The target is shikimate kinase from Trichococcus.

Target sequence: MGKNIILIGLPGAGKTTLGKLLSNITGFRFIDSDAFIEEKTGKSITDLFQIGEDYFRSIESDAYKEIADFEDTIVSTGGGVVKRSENIVVLKKSGIVYYIDRAVEDITHDIEVSHRPLLKDGLERIYALKAERESLYQEAADFVVKNDKPLEELAAEIIARHYGAGKEGPAHDNPQ

Starting nanobody, numbered sequentially along the chain, as is the target: EVQLVESGGGLVQAGGSLRLSCVASGITFGYLIQAWYRQPPGNERDWVATIFRDRAVDADSVKGRFTVSRDNAKNTLYLQMNSLEPEDTATYYCWDYEDNIWGQGTLVTVSS

A model of the two together, with the target as the first chain:
Amino acid sequence: MGKNIILIGLPGAGKTTLGKLLSNITGFRFIDSDAFIEEKTGKSITDLFQIGEDYFRSIESDAYKEIADFEDTIVSTGGGVVKRSENIVVLKKSGIVYYIDRAVEDITHDIEVSHRPLLKDGLERIYALKAERESLYQEAADFVVKNDKPLEELAAEIIARHYGAGKEGPAHDNPQ
Amino acid sequence: EVQLVESGGGLVQAGGSLRLSCVASGITFGYLIQAWYRQPPGNERDWVATIFRDRAVDADSVKGRFTVSRDNAKNTLYLQMNSLEPEDTATYYCWDYEDNIWGQGTLVTVSS
């Protein structure tokens, strides 16, 4: 039962909010991978990207190697976790990967109702990321979880899938 | 001592209904999470439905046909299964998250 819960998906898919709720329910440690990188390097993600994307992706991959050694941990990954397949291989050694699939229309709707000014690039970027990455998220996932319902129902579904996988009957699993 | 006991399985014709029960003894169901799973013959155990506090969530394969509920006064979890299909044939298990304990299962066979 010590397998990590790995959340992947687009920016705005709800990974961090869902991960914090899962942490409260399970008692698992919560890690946001971008925050982990910022703490380790002392630099913002933006600053690391300005040096170069390949530079950032190398640091990101090293972080996932370290994170994969944790137990009983919920990881909210960066949206680009799937751009290097080794990240998924490493994370699956100790975790189960959940693709939090939220419709781009719902993501953009939340931005619009927040009454924040939207840059045209922001909306176009979300659609572009979906087009670029959807097949990568699908291939990487152990489970696809649609974010089209209340947060507590998402968490309950993930917990059920995380603890319910098995090929043998529960009598074999129960200590008696 | 501590156990979950499922009942209500059996043979039913396609299109029919069954109501499964899971009674806890030696523990009281927590208010947090209980769930139903099923294991078709020769296959892996699959999630069916979960009740989280007072909210239910279903797997896509049973959406609209199965309803999970809990009666805390009777310390019992229920699964109402309607519009049954042969693909629903499986041993059904209940599970309590807080104590991480499973029932022994009840067999549901849906004939065509």
């Amino acid at each position: 039962m010590g397998k990590n819960i790995i959340l992947i998906g687009l920016p705005g898919a709800g990974k961090t909010t869902l991960g914090k709720l899962l942490s409260n329910i399970t008692g698992f440690r919560f890690i946001d991978s971008d925050a982990f990188i910022e703490e380790k390097t002392g630099k913002s993600i933006t600053d690391l990207f300005q040096i170069g994307e390949d530079y950032f992706r190398s640091i990101e991959s090293d972080a996932y190697k370290e994170i994969a050694d944790f137990e009983d941990t919920i990881v909210s990954t960066g949206g680009g976790v799937v751009k290097r397949s080794e990240n998924i291989v490493v994370l699956k050694k100790s975790g189960i990967v959940y693709y939090i699939d939220r419709a781009v229309e719902d993501i953009t709707h939340d931005i619009e109702v927040s009454h924040r000014p939207l840059l045209k690039d922001g909306l176009e970027r979300i659609y572009a990321l979906k087009a670029e990455r959807e097949s990568l998220y699908q291939e990487a996932a152990d489970f696809v979880v649609k974010n089209d319902k209340p947060l507590e129902e998402l968490a309950a579904e993930i917990i059920a899938r995380h603890y319910g996988a098995g090929k043998e009957g529960p009598a074999h699993d129960n200590p008696q | 001592e501590v156990q979950l006991v499922e009942s209500g399985g059996g043979l039913v014709q396609a299109g029919g209904s069954l109501r499964l029960s899971c009674v806890a003894s030696g523990i009281t169901f927590g208010y947090l999470i209980q769930a139903w799973y099923r294991q078709p013959p020769g296959n892996e155990r699959d999630w069916v439905a979960t009740i989280f506090r007072d909210r239910a969530v279903d797997a896509d394969s049973v959406k609209g046909r199965f309803t999970v509920s809990r009666d805390n006064a009777k310390n019992t979890l229920y699964l109402q299964m309607n519009s049954l299909e042969p693909e629903d044939t499986a041993t059904y298990y209940c599970w309590d998250y807080e104590d991480n304990i499973w029932g022994q299962g009840t067999l549901v066979t849906v004939s065509s």

All structures and outcomes described here are model predictions, and none comes from experiment.

## Design 1: T50S, A56G, I101V

Were the starting binder to take on T50S, A56G and I101V, its predicted binding would stay about the same. In CDR2, S50 rests against target A156 and hydrogen-bonds to its backbone, where threonine made only glancing contact. Binder position 56 grazes target E153 before and after, while V101 in CDR3 gives up a faint contact with target N174. The starting sequence remains the working design.

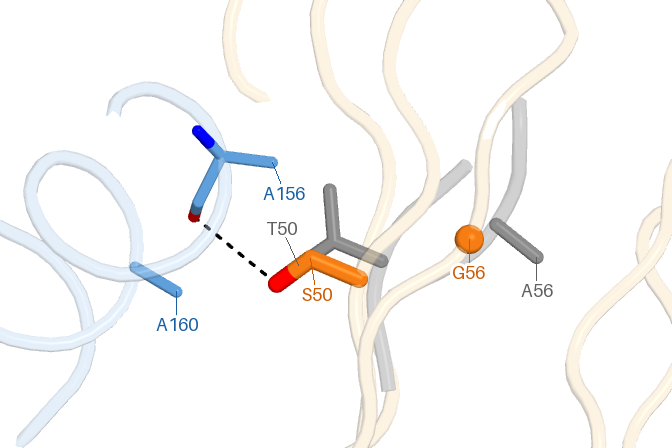
Binder replacements T50S and A56G near target A156 and A160, with old side chains gray, new ones orange and target residues blue. Dashes in these pictures mark polar contacts in a single prediction; the text follows the consensus of the predictions, so the two can differ.

## Design 2: Y97D

The Y97D variant is predicted to bind the target far worse, and is not kept. Binder Y97, in CDR3, lies against target I25, T26, I159 and Y163 and hydrogen-bonds to the I25 backbone. With aspartate, no reliable complex is predicted. A short, charged side chain is likely a poor substitute for a ring on this largely nonpolar patch.

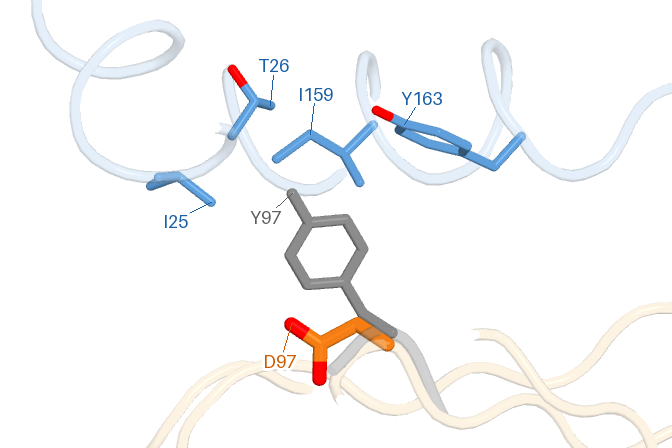
Y97D laid onto the earlier design's pose, with target I25, T26, I159 and Y163.

## Design 3: I101K

This design carries I101K and is predicted to underperform the working design, which stands. Binder I101 only brushes target N174, and lysine finds no lasting partner. Backbone hydrogen bonds from binder R45 to target G166 and from binder W102 to target N174 disappear, suggesting an indirect effect on the hold on the target's C-terminal tail.

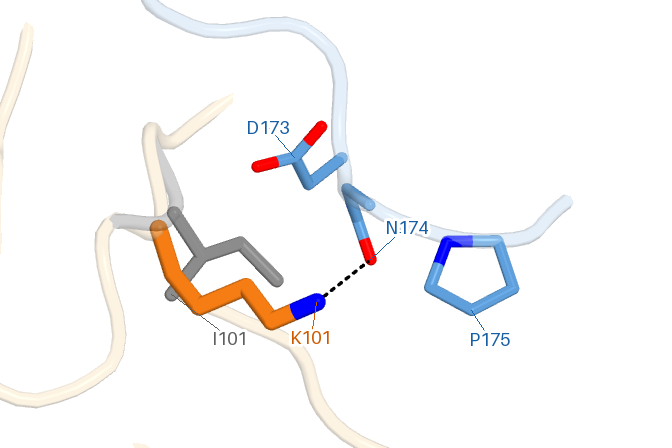
I101K near target D173, N174 and P175.

## Design 4: V57Y

Consider V57Y. It is predicted to hurt binding greatly, and is dropped. Binder V57, in CDR2, sits against E153 on a target helix, whereas the tyrosine variant has no dependable binding mode. The ring may be too large for the space beside that helix.

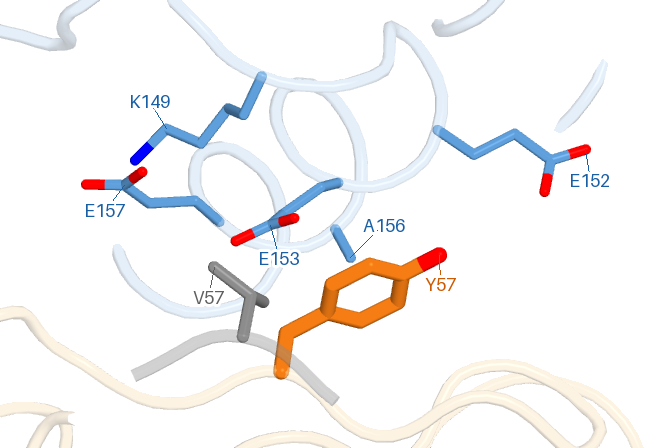
V57Y beside target K149, E152, E153, A156 and E157.

## Design 5: I101T

Were the binder to take on I101T, the expected result would be a large loss of binding, so isoleucine stays. Threonine makes no persistent target contact. Binder W102 again loses its hydrogen bond to target N174, and binder R45 loses its salt bridge to target D173. Since valine was tolerated in design 1, albeit with other replacements, position 101 may prefer a nonpolar side chain.

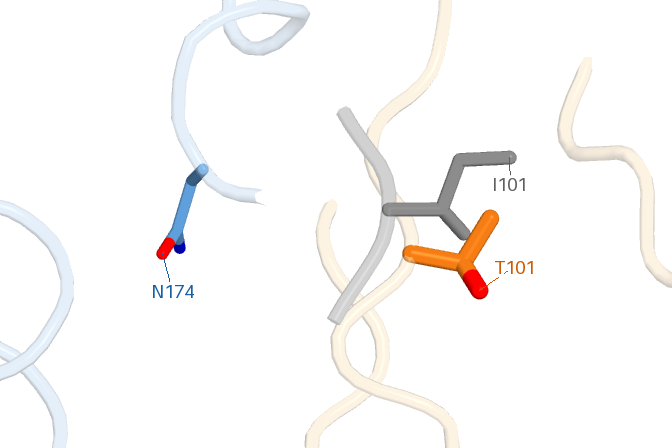
I101T near target N174.

## Design 6: F29L

The F29L variant is expected to bind the target better, and becomes the working design. Neither side chain at this CDR1 position touches the target consistently. Elsewhere, binder R45 loses its backbone hydrogen bond to target G166, and binder Y97 no longer rests on target T26. The contacts do not explain the gain, which might arise from the shape of the loop.

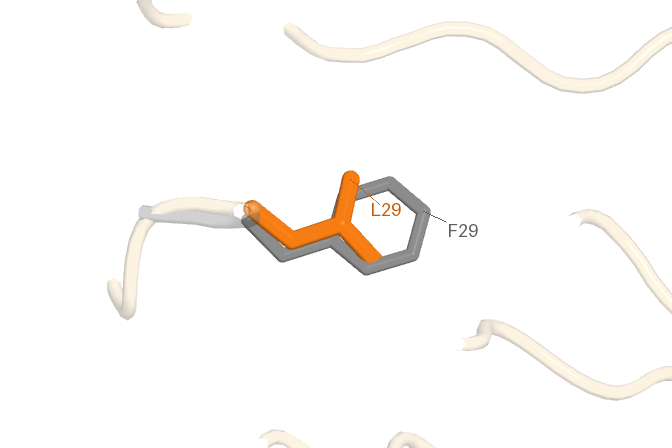
F29L, with no target residue close enough to be drawn.

## Design 7: I33F, F52D, V57I

This design combines I33F, F52D and V57I, and is predicted to fall far short of the working design, which is retained. Beforehand, binder I33 in CDR1 meets target I159, binder F52 in CDR2 covers target I25, E152 and A156, and binder V57 meets target K149 and E153. Afterward, no placement is reliable. Exchanging a ring for a negative charge beside target E152 is a plausible cause, but is not tested alone.

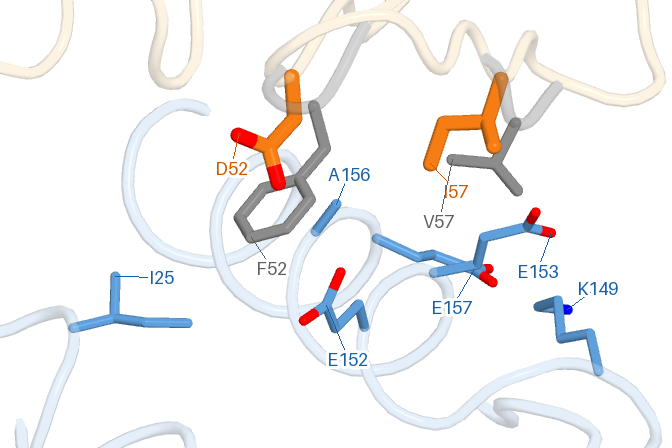
V57I and F52D with target I25, K149, E152, E153, A156 and E157.

## Design 8: I33F, T50P, Y97D

Take I33F, T50P and Y97D together. They are predicted to weaken binding severely, and are discarded. In the working design, binder I33 and Y97 both meet target I159, and binder T50 meets target A156; the variant cannot be placed with any certainty. Y97D had a similar effect alone, so little can be learned about the other two.

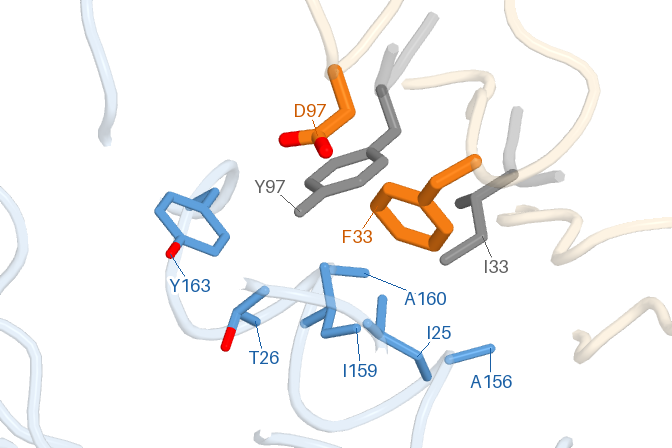
I33F and Y97D with target I25, T26, A156, I159, A160 and Y163.

## Design 9: Y97E

Were the binder to take on Y97E, predicted binding would fall sharply, so the working design is unchanged. Binder Y97 covers target I25, I159 and Y163, and glutamate, like aspartate, yields no credible complex. Extra length does not help, which points to the charge or the missing ring as the problem.

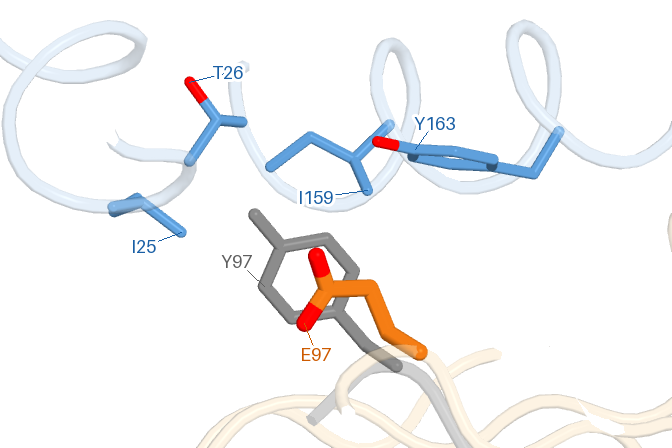
Y97E facing target I25, T26, I159 and Y163.

## Design 10: L32G, F52W, Y97F

The variant with L32G, F52W and Y97F is predicted to bind better, and all three are carried forward. Binder W52 keeps phenylalanine's contacts with target I25, E152 and A156 and extends to L21. Binder F97, lacking a hydroxyl, gives up the hydrogen bond to target I25 but covers I25, T26, I159 and Y163. In CDR1, G32 sheds a marginal contact with target I25, while binder R45 gains hydrogen bonds to the backbone of target G164, G166 and E168. Broader nonpolar coverage may account for the gain, though no replacement is isolated.

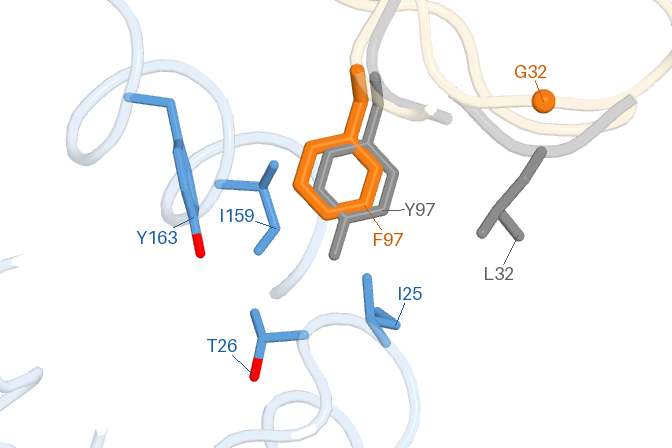
Y97F and L32G with target I25, T26, I159 and Y163.

## Design 11: T50S, W52V, N100Y

This design carries T50S, W52V and N100Y, and is predicted to underperform by a wide margin; none is kept. Previously, binder T50 meets target A156, binder W52 spans target L21, I25, E152 and A156, and binder N100 in CDR3 skims the tail. The variant has no settled placement. Valine probably cannot fill the ring's space, although N100Y may also contribute.

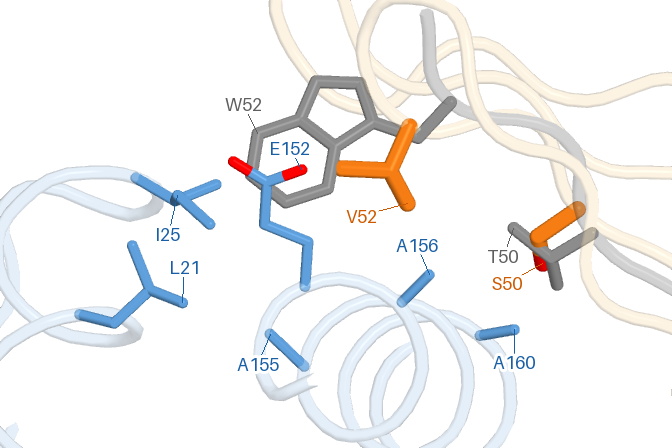
W52V and T50S with target L21, I25, E152, A155, A156 and A160.

## Design 12: I33P, T50D, I101F

Consider I33P, T50D and I101F. Together they are expected to hurt binding greatly, and are set aside. The original side chains rest on target I159, on A156, and on N174 and P175, respectively, and no trustworthy complex emerges without them. Proline could distort the binder's backbone and aspartate could bury a charge, but the effects cannot be separated.

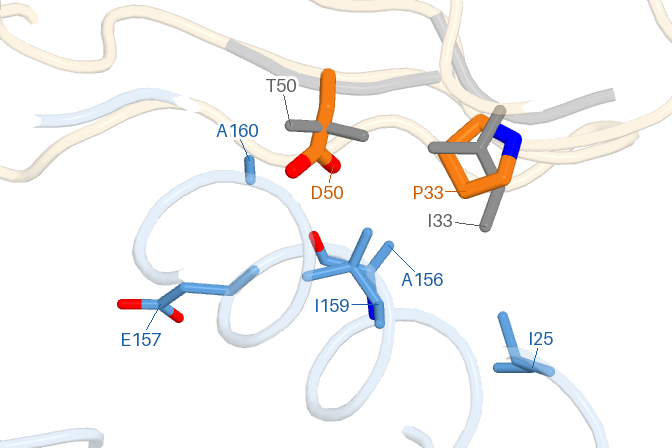
T50D and I33P laid onto the earlier design's pose, with target I25, A156, E157, I159 and A160.

## Design 13: N100F

Were the binder to take on N100F, the predicted result would be a loss of binding, so asparagine is retained. Binder N100 lightly touches target D173, N174 and P175, whereas phenylalanine settles against target Y163. Binder R45 loses its backbone hydrogen bond to target G166, and binder I101 loses contact with target N174. The new packing may come at the expense of the tail.

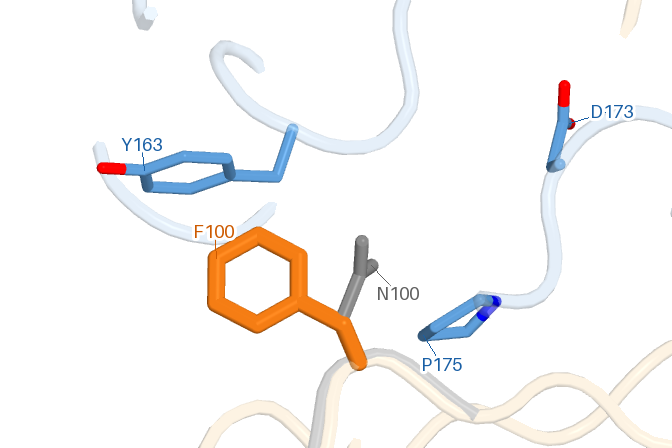
N100F with target Y163, D173 and P175.

## Design 14: N100L

The N100L variant is expected to bind far worse, and is dropped. Leucine also trades light contact with the tail for packing on target Y163. Both results suggest that binder position 100 suits a small polar residue, although the contacts do not explain why leucine costs more.

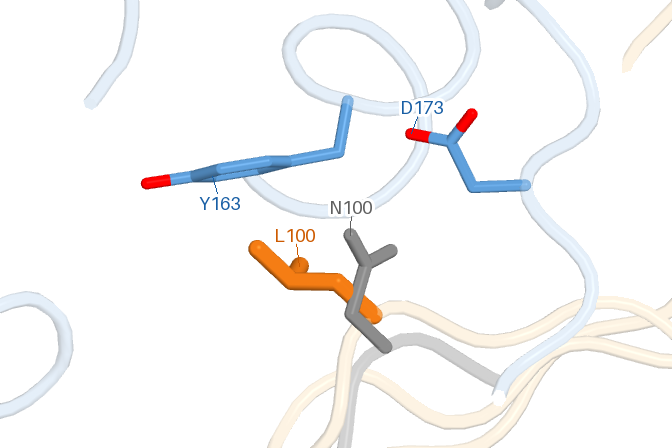
N100L with target Y163 and D173.

## Design 15: R55Q, V57S, F97S

This design carries R55Q, V57S and F97S, and is predicted to trail far behind the working design, which stands. In the latter, binder R55 in CDR2 lies on target P150 and forms a salt bridge with E153, and binder V57 meets target K149, E153 and E157. The variant gives no reliable complex. Removing the binder's F97 ring from the patch around target I25 and I159 is a likely contributor, given the earlier results there.

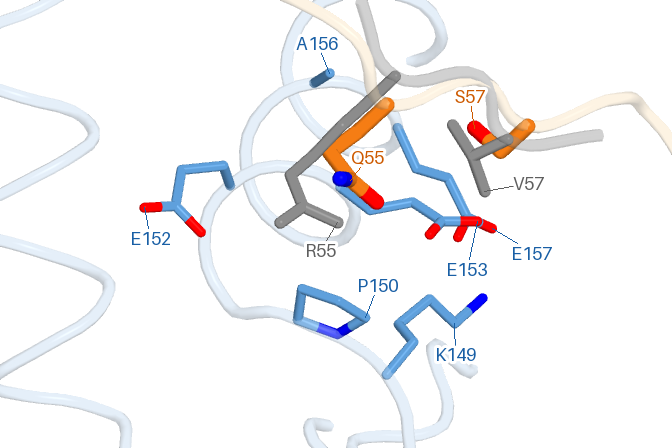
R55Q and V57S with target K149, P150, E152, E153, A156 and E157.

## Design 16: R55V, A56I, D99N

Take R55V, A56I and D99N together. They are predicted to help binding, and enter the working design. Binder V55 forgoes the salt bridge and lies against target E152 and E153. Binder I56 only grazes target E153, as alanine did, and N99 in CDR3 loses a faint contact with target P175. Binder V57 picks up target A156 as binder W52 leaves it, and binder Y93 parts from target P170. Closer CDR2 packing or the removal of a negative charge near an acidic target region could help, but neither is isolated.

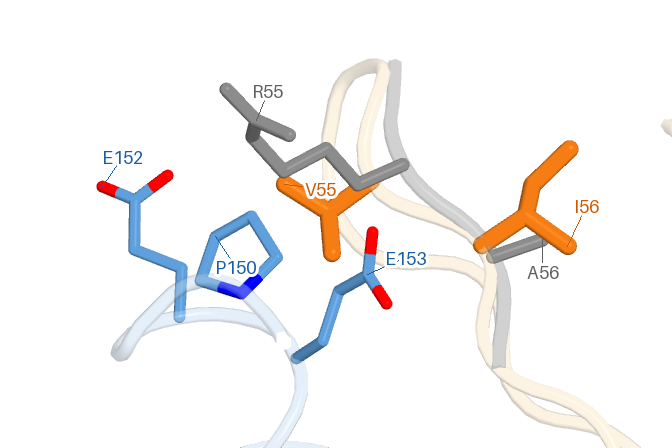
R55V and A56I with target P150, E152 and E153.

## Design 17: I33M

Were the binder to take on I33M, predicted binding would be about unchanged, and isoleucine stays. Methionine keeps the contact with target I159 and also reaches A156. Binder R45 gains packing on target G164 and P170, but binder W95 loses target I159. These changes may roughly cancel.

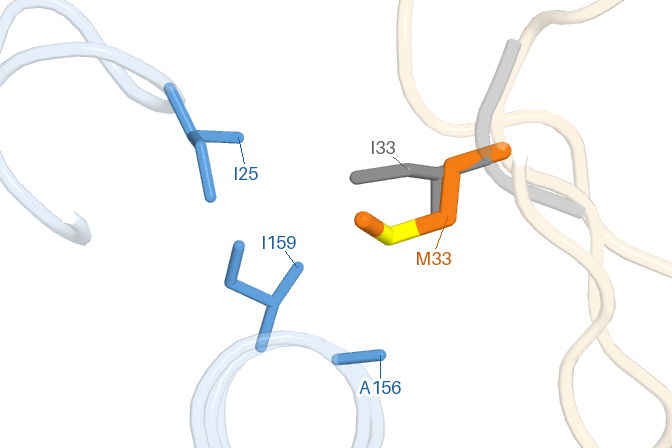
I33M with target I25, A156 and I159.

## Design 18: W52R, I56L, F97Y

The variant with W52R, I56L and F97Y is predicted to bind far worse, and is not adopted. Beforehand, binder W52 covers target I25 and E152, binder I56 is peripheral, and binder F97 occupies the nonpolar patch. Afterward, no dependable placement is found. Tyrosine served at position 97 earlier, so suspicion falls on W52R, which would put a charge beside target I25, though it is not tested alone.

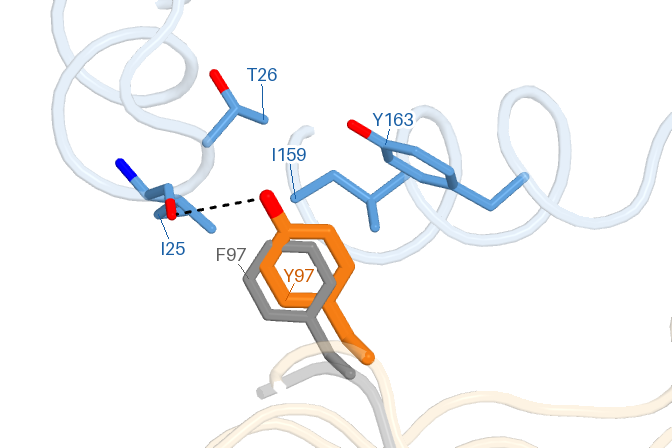
F97Y with target I25, T26, I159 and Y163.

## Final design and the target's preferences

The best overall is design 16, carrying F29L, L32G, F52W, R55V, A56I, Y97F and D99N. It is predicted to bind far better than the starting nanobody, with a confidently modelled interface.

Final sequence: EVQLVESGGGLVQAGGSLRLSCVASGITLGYGIQAWYRQPPGNERDWVATIWRDVIVDADSVKGRFTVSRDNAKNTLYLQMNSLEPEDTATYYCWDFENNIWGQGTLVTVSS

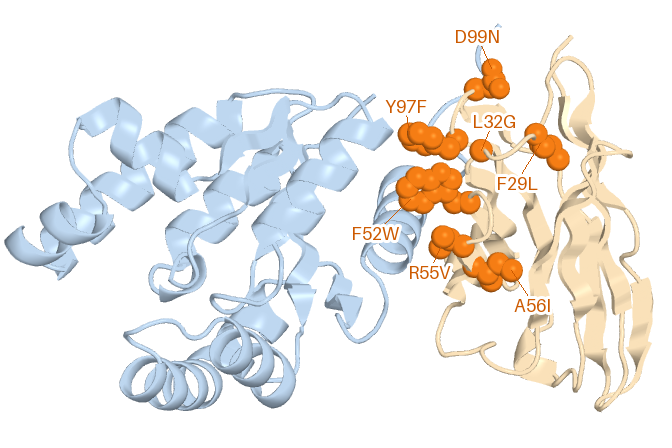
The whole final complex, with the target pale blue, the binder pale orange and side chains that differ from the start as orange spheres.

The predictions favor nonpolar coverage of target I25, T26, I159 and Y163. This calls for an aromatic ring at binder position 97, supported by W95 and by isoleucine or methionine at 33. They also favor phenylalanine or tryptophan at binder position 52, against target I25 and E152. Along the target helix from E152 to E157, compact side chains suit binder positions 50, 55 and 57, while binder R53 forms a salt bridge with target E152.

The binder's framework carries the rest of the modelled interface, although it was never varied. Its Y37 and W47 lie around target A160, and its E44, R45 and W102 hold the stretch from target G164 to P170.

The predictions disfavor acidic residues at binder position 97, tyrosine at 57, phenylalanine or leucine at 100, and lysine or threonine in place of I101. Every design lacking a ring at 52 also fares far worse, though always with other replacements present. Added contacts alone are no guide to predicted binding, which falls with new packing from position 100 and rises with F29L, away from the interface.